Mutations in a minibinder against a pectinesterase inhibitor domain

A lysine with a long, positively charged side chain projects from a helical face of the target, a pectinesterase inhibitor domain-containing protein from Solanaceae. A 93-residue minibinder is modelled against this face. All structures and binding effects described here are computed predictions, not experimental observations.

Target sequence: MGRSISSTSSISLIFILSVDLFGTCLRASATTQLVKNACDFCEVKDFCYNVLGENPEANRATTRYNLEDVTIQLAYSNYTNIHRKVLTVTANEVDPTLKQMYKQCLHDYVLLKSAFDFIVHTLVTNGDMGQAIEGARTHLFACMSLFTQSPTSPNPFAQDNDNLAHFLELIRDISFIPLI

Starting binder sequence: MTEQEKKILESVEELAEVLSPEDAEKLKALFKDMVDKGDLESKKALARMAAKVSSSVSEEDKDNVEDILGLLAQDEDDELFEFIMDAQLEQAQ

Predicted starting complex, target first:
Amino acid sequence: MGRSISSTSSISLIFILSVDLFGTCLRASATTQLVKNACDFCEVKDFCYNVLGENPEANRATTRYNLEDVTIQLAYSNYTNIHRKVLTVTANEVDPTLKQMYKQCLHDYVLLKSAFDFIVHTLVTNGDMGQAIEGARTHLFACMSLFTQSPTSPNPFAQDNDNLAHFLELIRDISFIPLI
Amino acid sequence: MTEQEKKILESVEELAEVLSPEDAEKLKALFKDMVDKGDLESKKALARMAAKVSSSVSEEDKDNVEDILGLLAQDEDDELFEFIMDAQLEQAQ
Repeated sequence: MGRSISSTSSISLIFILSVDLFGTCLRASATTQLVKNACDFCEVKDFCYNVLGENPEANRATTRYNLEDVTIQLAYSNYTNIHRKVLTVTANEVDPTLKQMYKQCLHDYVLLKSAFDFIVHTLVTNGDMGQAIEGARTHLFACMSLFTQSPTSPNPFAQDNDNLAHFLELIRDISFIPLI
Repeated sequence: MTEQEKKILESVEELAEVLSPEDAEKLKALFKDMVDKGDLESKKALARMAAKVSSSVSEEDKDNVEDILGLLAQDEDDELFEFIMDAQLEQAQ
């Protein structure tokens, strides 16, 4: 019995366990050369590989435009999940001082919706994505600064804000990849 | 009524005390319709009205608007939440 038989059996079992564990079709995508080139170009390399490296939609992209579009969609989905969390955490907060702080962050997340609409518009019109991302960063950093100014306050959004900031940088970095 | 609906009612009643009689009546009617039907459209209608009146109340009373929207957003319906985001943005501009 050669190593090849054992290796084949192990690969098949891993595939089956991945599908069974989550009740969905969770297939690892091979990372395409386009995604590798994009992530190696980006400042946020590890983040890029973490979010795009095995993503089926990203690995089906054949152009920078398509990869940017996938990345914006992932960022918007992430933004949407955070916005819902900010809204529900704020609504359930009973401490009026914390609630007021969380309301200011909620306002920033409301305005981020407009910033994402402009990011999408900028993609479609081949506009200045650097400028569009700076607009979104203005709102995100306003929320983050509330907790910098009140460092003893509980910050339930710290990881969320950091993740969204990385997504915004990733969108910007991909937009700077030279076209062929 | 569910516990969520009871909390929403508290905020509706607080807002009704500071709104015009017309807006208060509309908000209460939309809340009742949402409790009776519990469907997506009745939830959207309540969310839209809550967001709309946000611009006509004090900052303190905006807490009740945000509470209504936040409690509705606990519903895991993605279409409802997209609607809530659009309603919030429309009133913020």

That lysine is target Lys103, which initially pairs with Asp63 and Glu66 in binder helix 4. Binder helix 5 lies along target Tyr76, Thr80, His83 and Val110, with salt bridges to Arg84 and Lys113. Each variant is compared with the working design, the best so far. Mutations are always in the binder, and the partners they touch belong to the target.

The first variant combines E66A and A73R in helix 4, where Glu66 contacts Lys103 and Leu106 and Ala73 rests against Leu87. The predicted effect on binding is strongly negative. No reliable pose emerges. Losing a salt bridge or forcing a bulky charge against a leucine could each be responsible.

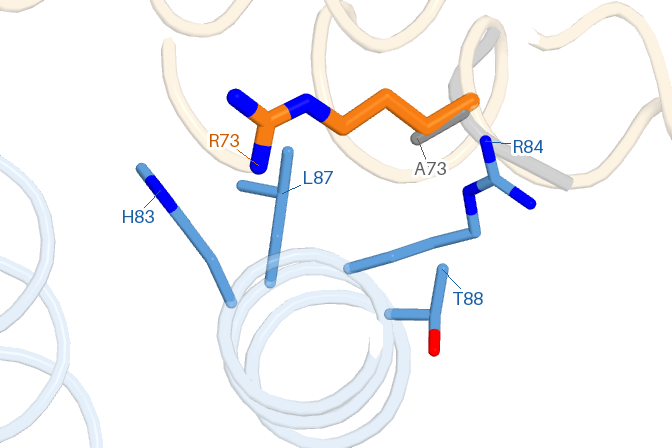
A73R overlaid on the earlier pose near target His83, Arg84, Leu87 and Thr88, with the old side chain gray, the new one orange and target residues blue. Only one of the repeated predictions is pictured each time, with dashes for its possible hydrogen bonds; the text follows the consensus of the predictions, so the two can differ.

G70Y replaces a helix 4 glycine that grazes Leu87, Thr88 and Ala91. This variant is predicted to be a much weaker binder than the working design. Its placement is uncertain, probably because the helices approach too closely here to admit a ring.

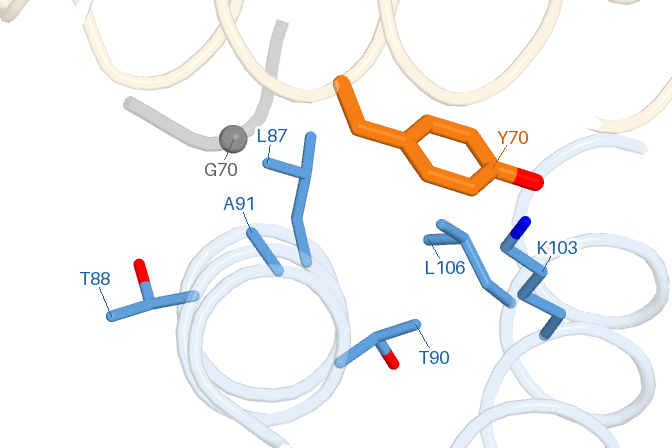
G70Y with target Leu87, Thr88, Ala91 and Lys103.

E59Y changes a helix 4 glutamate with no steady target contact. With it in place, the modelled binder underperforms the working design. Tyr59 gains a hydrogen bond to Gln100, so the contacts do not explain the decline.

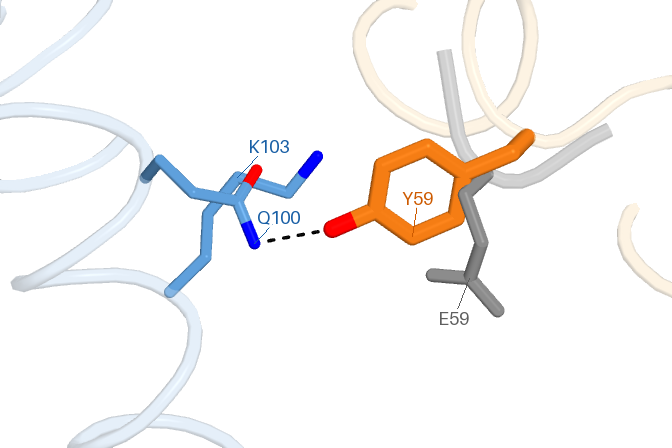
E59Y with target Gln100 and Lys103.

E76D shortens a residue in the loop between helices 4 and 5 that has no lasting hold on the target. The variant is predicted to bind more strongly and becomes the working design. Asp76 makes no steady contact either, while Glu66 loses its salt bridge to Lys103 and Gln74 leaves Thr88. The benefit may be indirect, through loop shape.

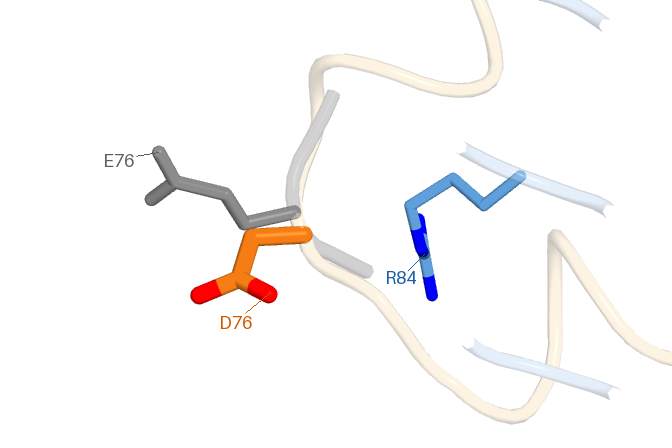
E76D with target Arg84.

D63Q and E66D alter Asp63, which touches Lys99 and pairs with Lys103, and Glu66, which lies against Lys103 and Leu106. Their computed effect on binding is strongly negative. The binder cannot be placed reliably, perhaps because one acid is removed and the other shortened beside Lys103.

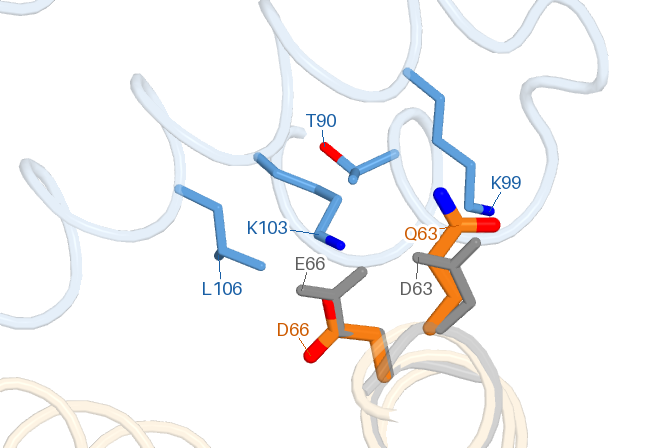
D63Q and E66D overlaid on the earlier pose near target Lys99, Lys103 and Leu106.

F81Q and I84Y fall in helix 5, where Phe81 covers Thr80, His83 and Arg84 and Ile84 brushes Leu87. This variant is expected to bind far more weakly. No dependable pose results. Glutamine may give up useful nonpolar surface, or tyrosine may crowd the interface.

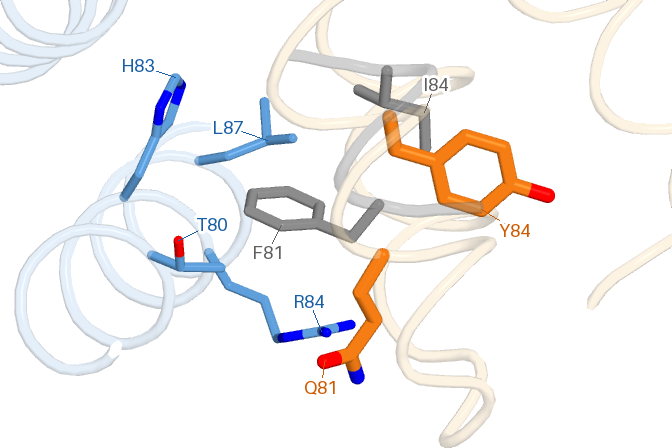
F81Q and I84Y overlaid on the earlier pose near target Thr80, His83, Arg84 and Leu87.

E66W and G70I enlarge Glu66, beside Lys103 and Leu106, and Gly70, close to Leu87, Thr88 and Ala91. With both in place, predicted binding falls far below that of the working design. Trp66 reaches Leu106, His107 and Val110, and Ile70 meets Leu87, Ala91, Lys103 and Leu106. Binder Asp67 switches from Lys99 to Lys103, and Glu59 loses a backbone hydrogen bond with Lys103. The added bulk seems to displace helix 4, offsetting the new packing.

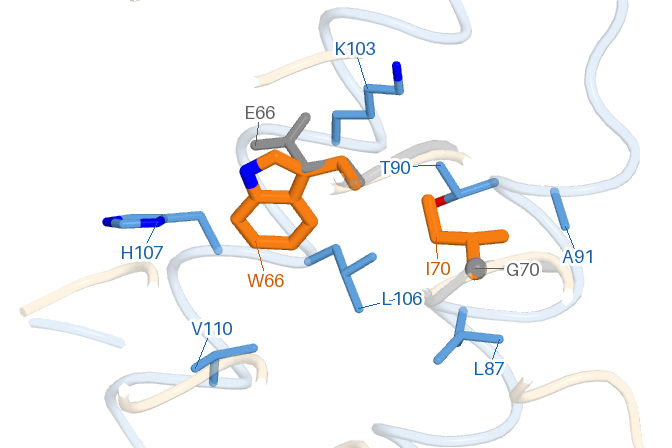
E66W and G70I near target Leu87, Ala91, Lys103, Leu106 and Val110, with the old binder overlaid on the new pose.

D67E and L89Y change Asp67, the helix 4 partner of Lys99, and Leu89, which sits against Val110, Lys113 and Ser114 from helix 5. The variant is a much weaker binder in the model. Glu67 loses the salt bridge and only skims Ala91, Tyr89 keeps Val110 and Ser114 but not Lys113, and Glu66 leaves Leu106. Either larger side chain may fit poorly.

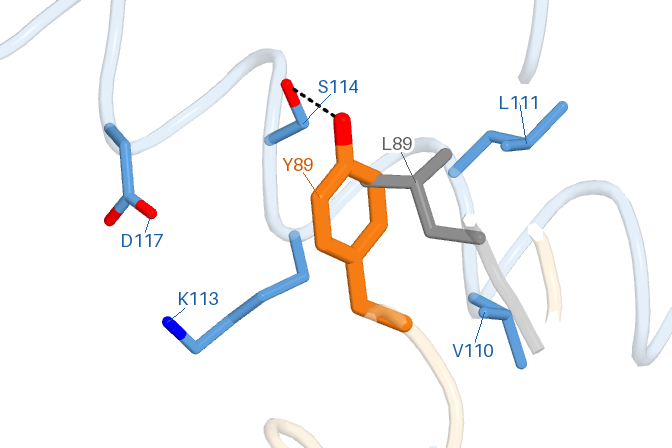
L89Y with target Val110, Lys113 and Ser114.

G70H and L89R revisit the glycine near Leu87 and the leucine against Val110, Lys113 and Ser114. The predicted effect is strongly negative. The pose is unresolved. Histidine may overfill the space at position 70, and arginine may be repelled by Lys113.

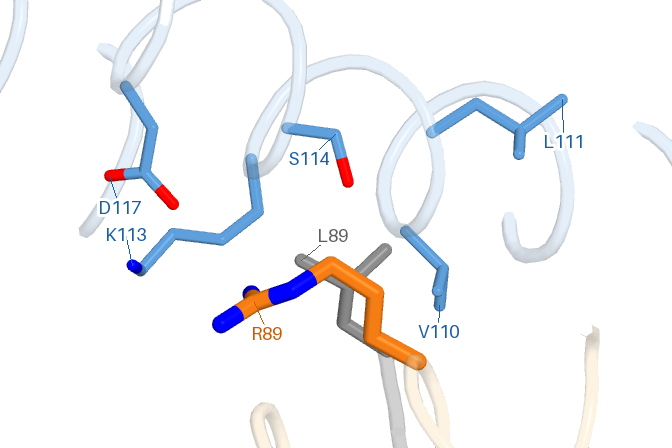
L89R with target Val110, Lys113 and Ser114.

D77N and F81M replace a loop aspartate at the fringe of Arg84 and the phenylalanine covering Thr80, His83 and Arg84. Predicted binding is about the same, and the working design stays. Asn77 remains peripheral, and Met81 retains His83 and Arg84 but not Thr80. Binder Glu66 and Asp76 gain salt bridges to Lys103 and Arg84, respectively, while other helix 4 contacts lapse. A nonpolar, nonaromatic side chain seems tolerable at position 81.

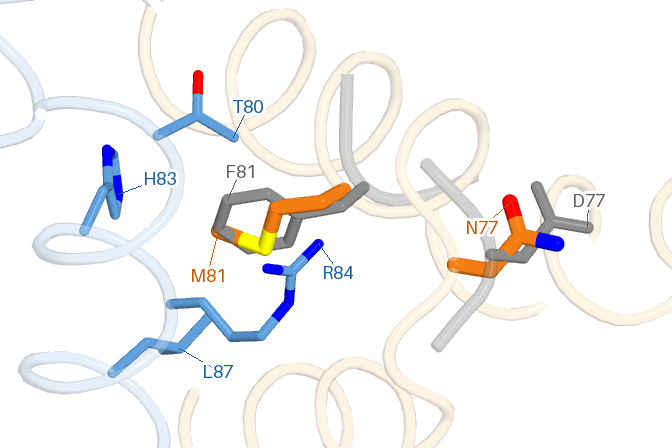
F81M and D77N with target Thr80, His83 and Arg84.

D76V and D78N remove the charges of loop Asp76, which has no steady partner, and helix 5 Asp78, which pairs with Arg84. The modelled binder falls well short of the working design. Asn78 keeps a hydrogen bond to Arg84 and Val76 adds one through the backbone, but helix 4 loses contacts with Lys99 and Lys103. Neutral hydrogen bonds may be a poor substitute for charge beside this arginine.

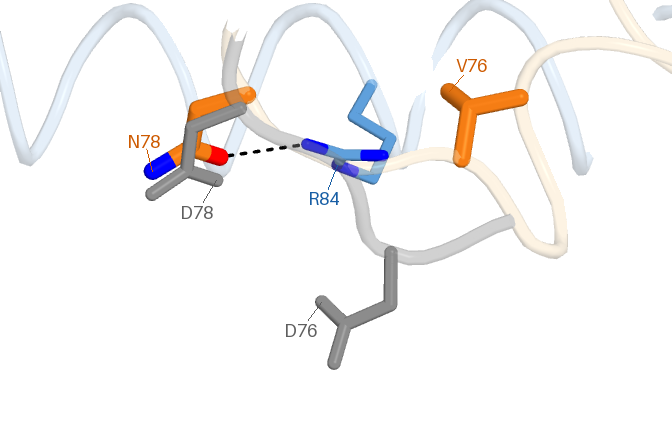
D76V and D78N with target Arg84.

D63S and E66N neutralize Asp63, against Lys99 and Lys103, and Glu66, against Lys103 and Leu106. The variant is predicted to bind about equally well and is not kept. Ser63 only grazes the lysines, and Asn66 holds Leu106. Neither acid is therefore indispensable, and lost charge alone cannot explain the earlier declines at these positions.

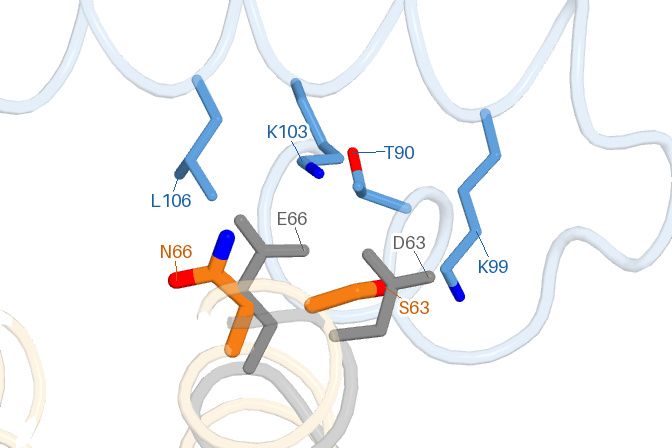
D63S and E66N with target Lys99, Lys103 and Leu106.

K62E and D77N change helix 4 Lys62, which lightly contacts Lys103, and Asp77, at the edge of Arg84. The computed effect on binding is positive, and both are carried forward. Glu62 forms a salt bridge with Lys103, while Asn77 stays marginal. Binder Glu59 gains a hydrogen bond to Gln100, and Asp67 releases Lys99. Turning repulsion into attraction is a plausible reason, although K62E is not tested alone.

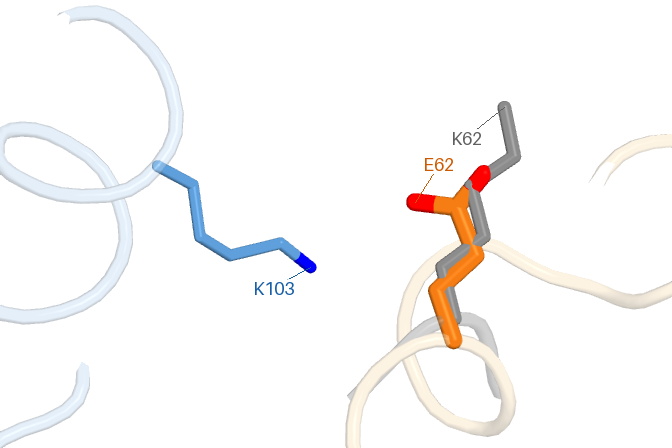
K62E with target Lys103.

E66L and Q88E replace Glu66, against Lys103 and Leu106, and helix 5 Gln88, which hydrogen bonds to His83 and touches Val110. This variant is predicted to be a stronger binder and becomes the working design. Leu66 nestles against Ala91 and Lys103, Glu88 preserves the glutamine's contacts, and Glu59 lets go of Gln100. Leucine may suit the hydrocarbon stem of Lys103, and glutamate may strengthen the bond to His83, but their contributions cannot be separated.

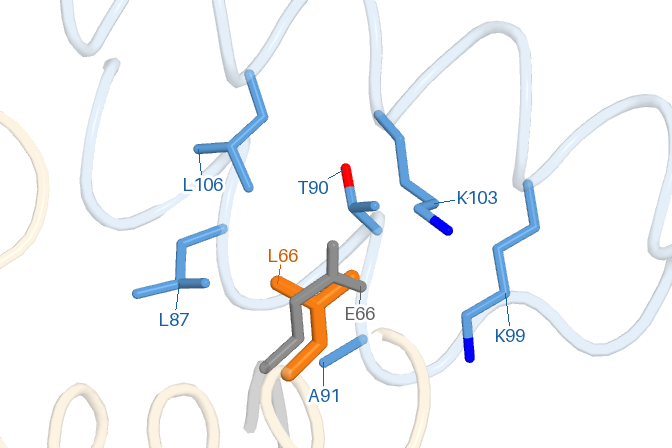
E66L with target Ala91, Lys103 and Leu106.

L66M and M85H alter Leu66, against Ala91 and Lys103, and helix 5 Met85, against Tyr79, Thr80 and His83. With these in place, the binder is expected to underperform by a wide margin. No trustworthy pose is found. A rigid, polar histidine may fit badly among the target's rings, though Met66 could also contribute.

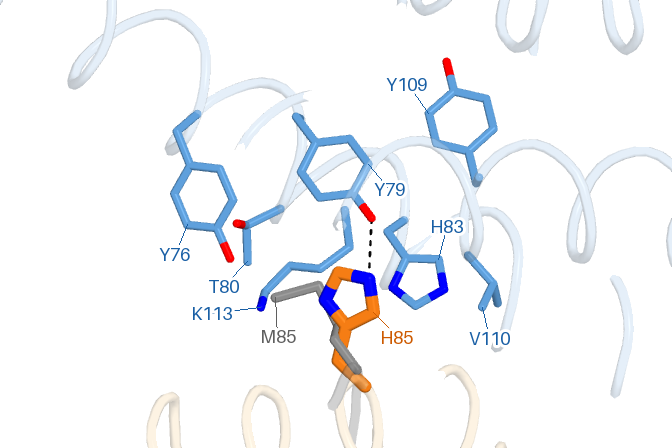
M85H with target Tyr79, Thr80 and His83.

E59N and D75Y change Glu59 and loop Asp75, which have backbone hydrogen bonds with Lys103 and Arg84, respectively. The variant is an equally effective binder in the model and is not adopted. Asn59 adds hydrogen bonds to Gln100 and Lys103, while Tyr75 has no steady contact. The gain and loss may cancel.

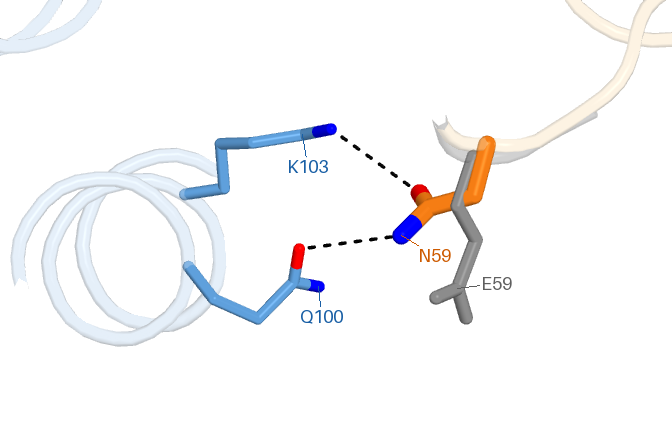
E59N with target Gln100 and Lys103.

D67E and A92S affect Asp67, now just brushing Ala91, and helix 5 Ala92, at the margin of His107, Val110 and Leu111. The predicted effect is neutral, and neither is kept. Both new residues remain peripheral, which probably explains the tolerance, although binder Asp75 loses its bond with Arg84 and Leu89 leaves Leu111.

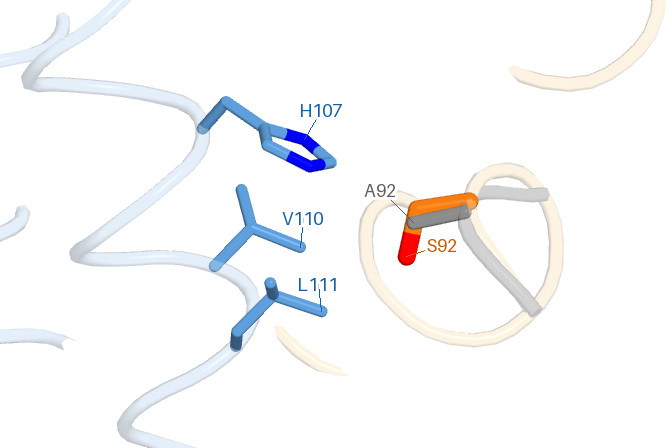
A92S with target His107, Val110 and Leu111.

E59N and L69M change Glu59, with its backbone bond to Lys103, and helix 4 Leu69, which lies against Leu87. Predicted binding is essentially unchanged, so the working design stands. Asn59 again bonds to Gln100 and Lys103, and Met69 keeps Leu87. Extra hydrogen bonds from position 59 seem to offer little.

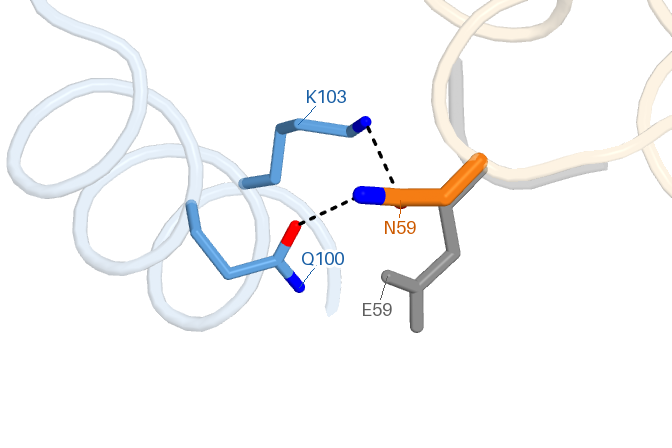
E59N near target Gln100 and Lys103, with the old binder overlaid on the new pose.

The best design carries K62E, E66L, E76D, D77N and Q88E. It is predicted to bind far better than the starting design, with a confidently modelled interface.

Final binder sequence: MTEQEKKILESVEELAEVLSPEDAEKLKALFKDMVDKGDLESKKALARMAAKVSSSVSEEDEDNVLDILGLLAQDDNDELFEFIMDAELEQAQ

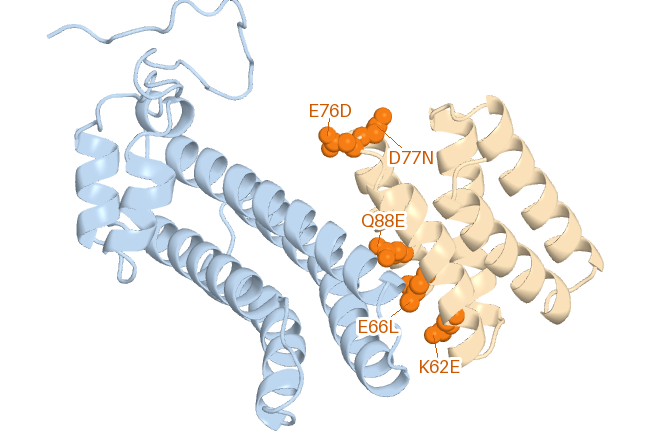
The final complex, with the target pale blue, the binder pale orange and side chains that differ from the start as orange spheres.

The predictions favor a binder that meets this target's positive charges with acids: Glu62 and Asp63 at Lys103, Asp78 at Arg84, and Glu82 and Asp86 at Lys113. Binder Glu82 also hydrogen bonds to Tyr76, and Glu88 to His83. Between these, the favored side chains are nonpolar: Leu66 against Ala91 and Lys103, Leu69 and the small Ala73 against Leu87, Phe81 and Met85 around Thr80 and His83, and Leu89 against Val110. Methionine appears acceptable at binder positions 69 and 81, and aspartate is preferred to glutamate at loop position 76.

The predictions argue against enlarging binder Gly70 or placing tyrosine at position 59. Less certainly, because these mutations come in pairs, they disfavor bulky residues at 66, 73, 84 and 89, polar residues at 81 and 85, and removing the loop-side charges at 76 and 78. Added contacts alone do not ensure better predicted binding.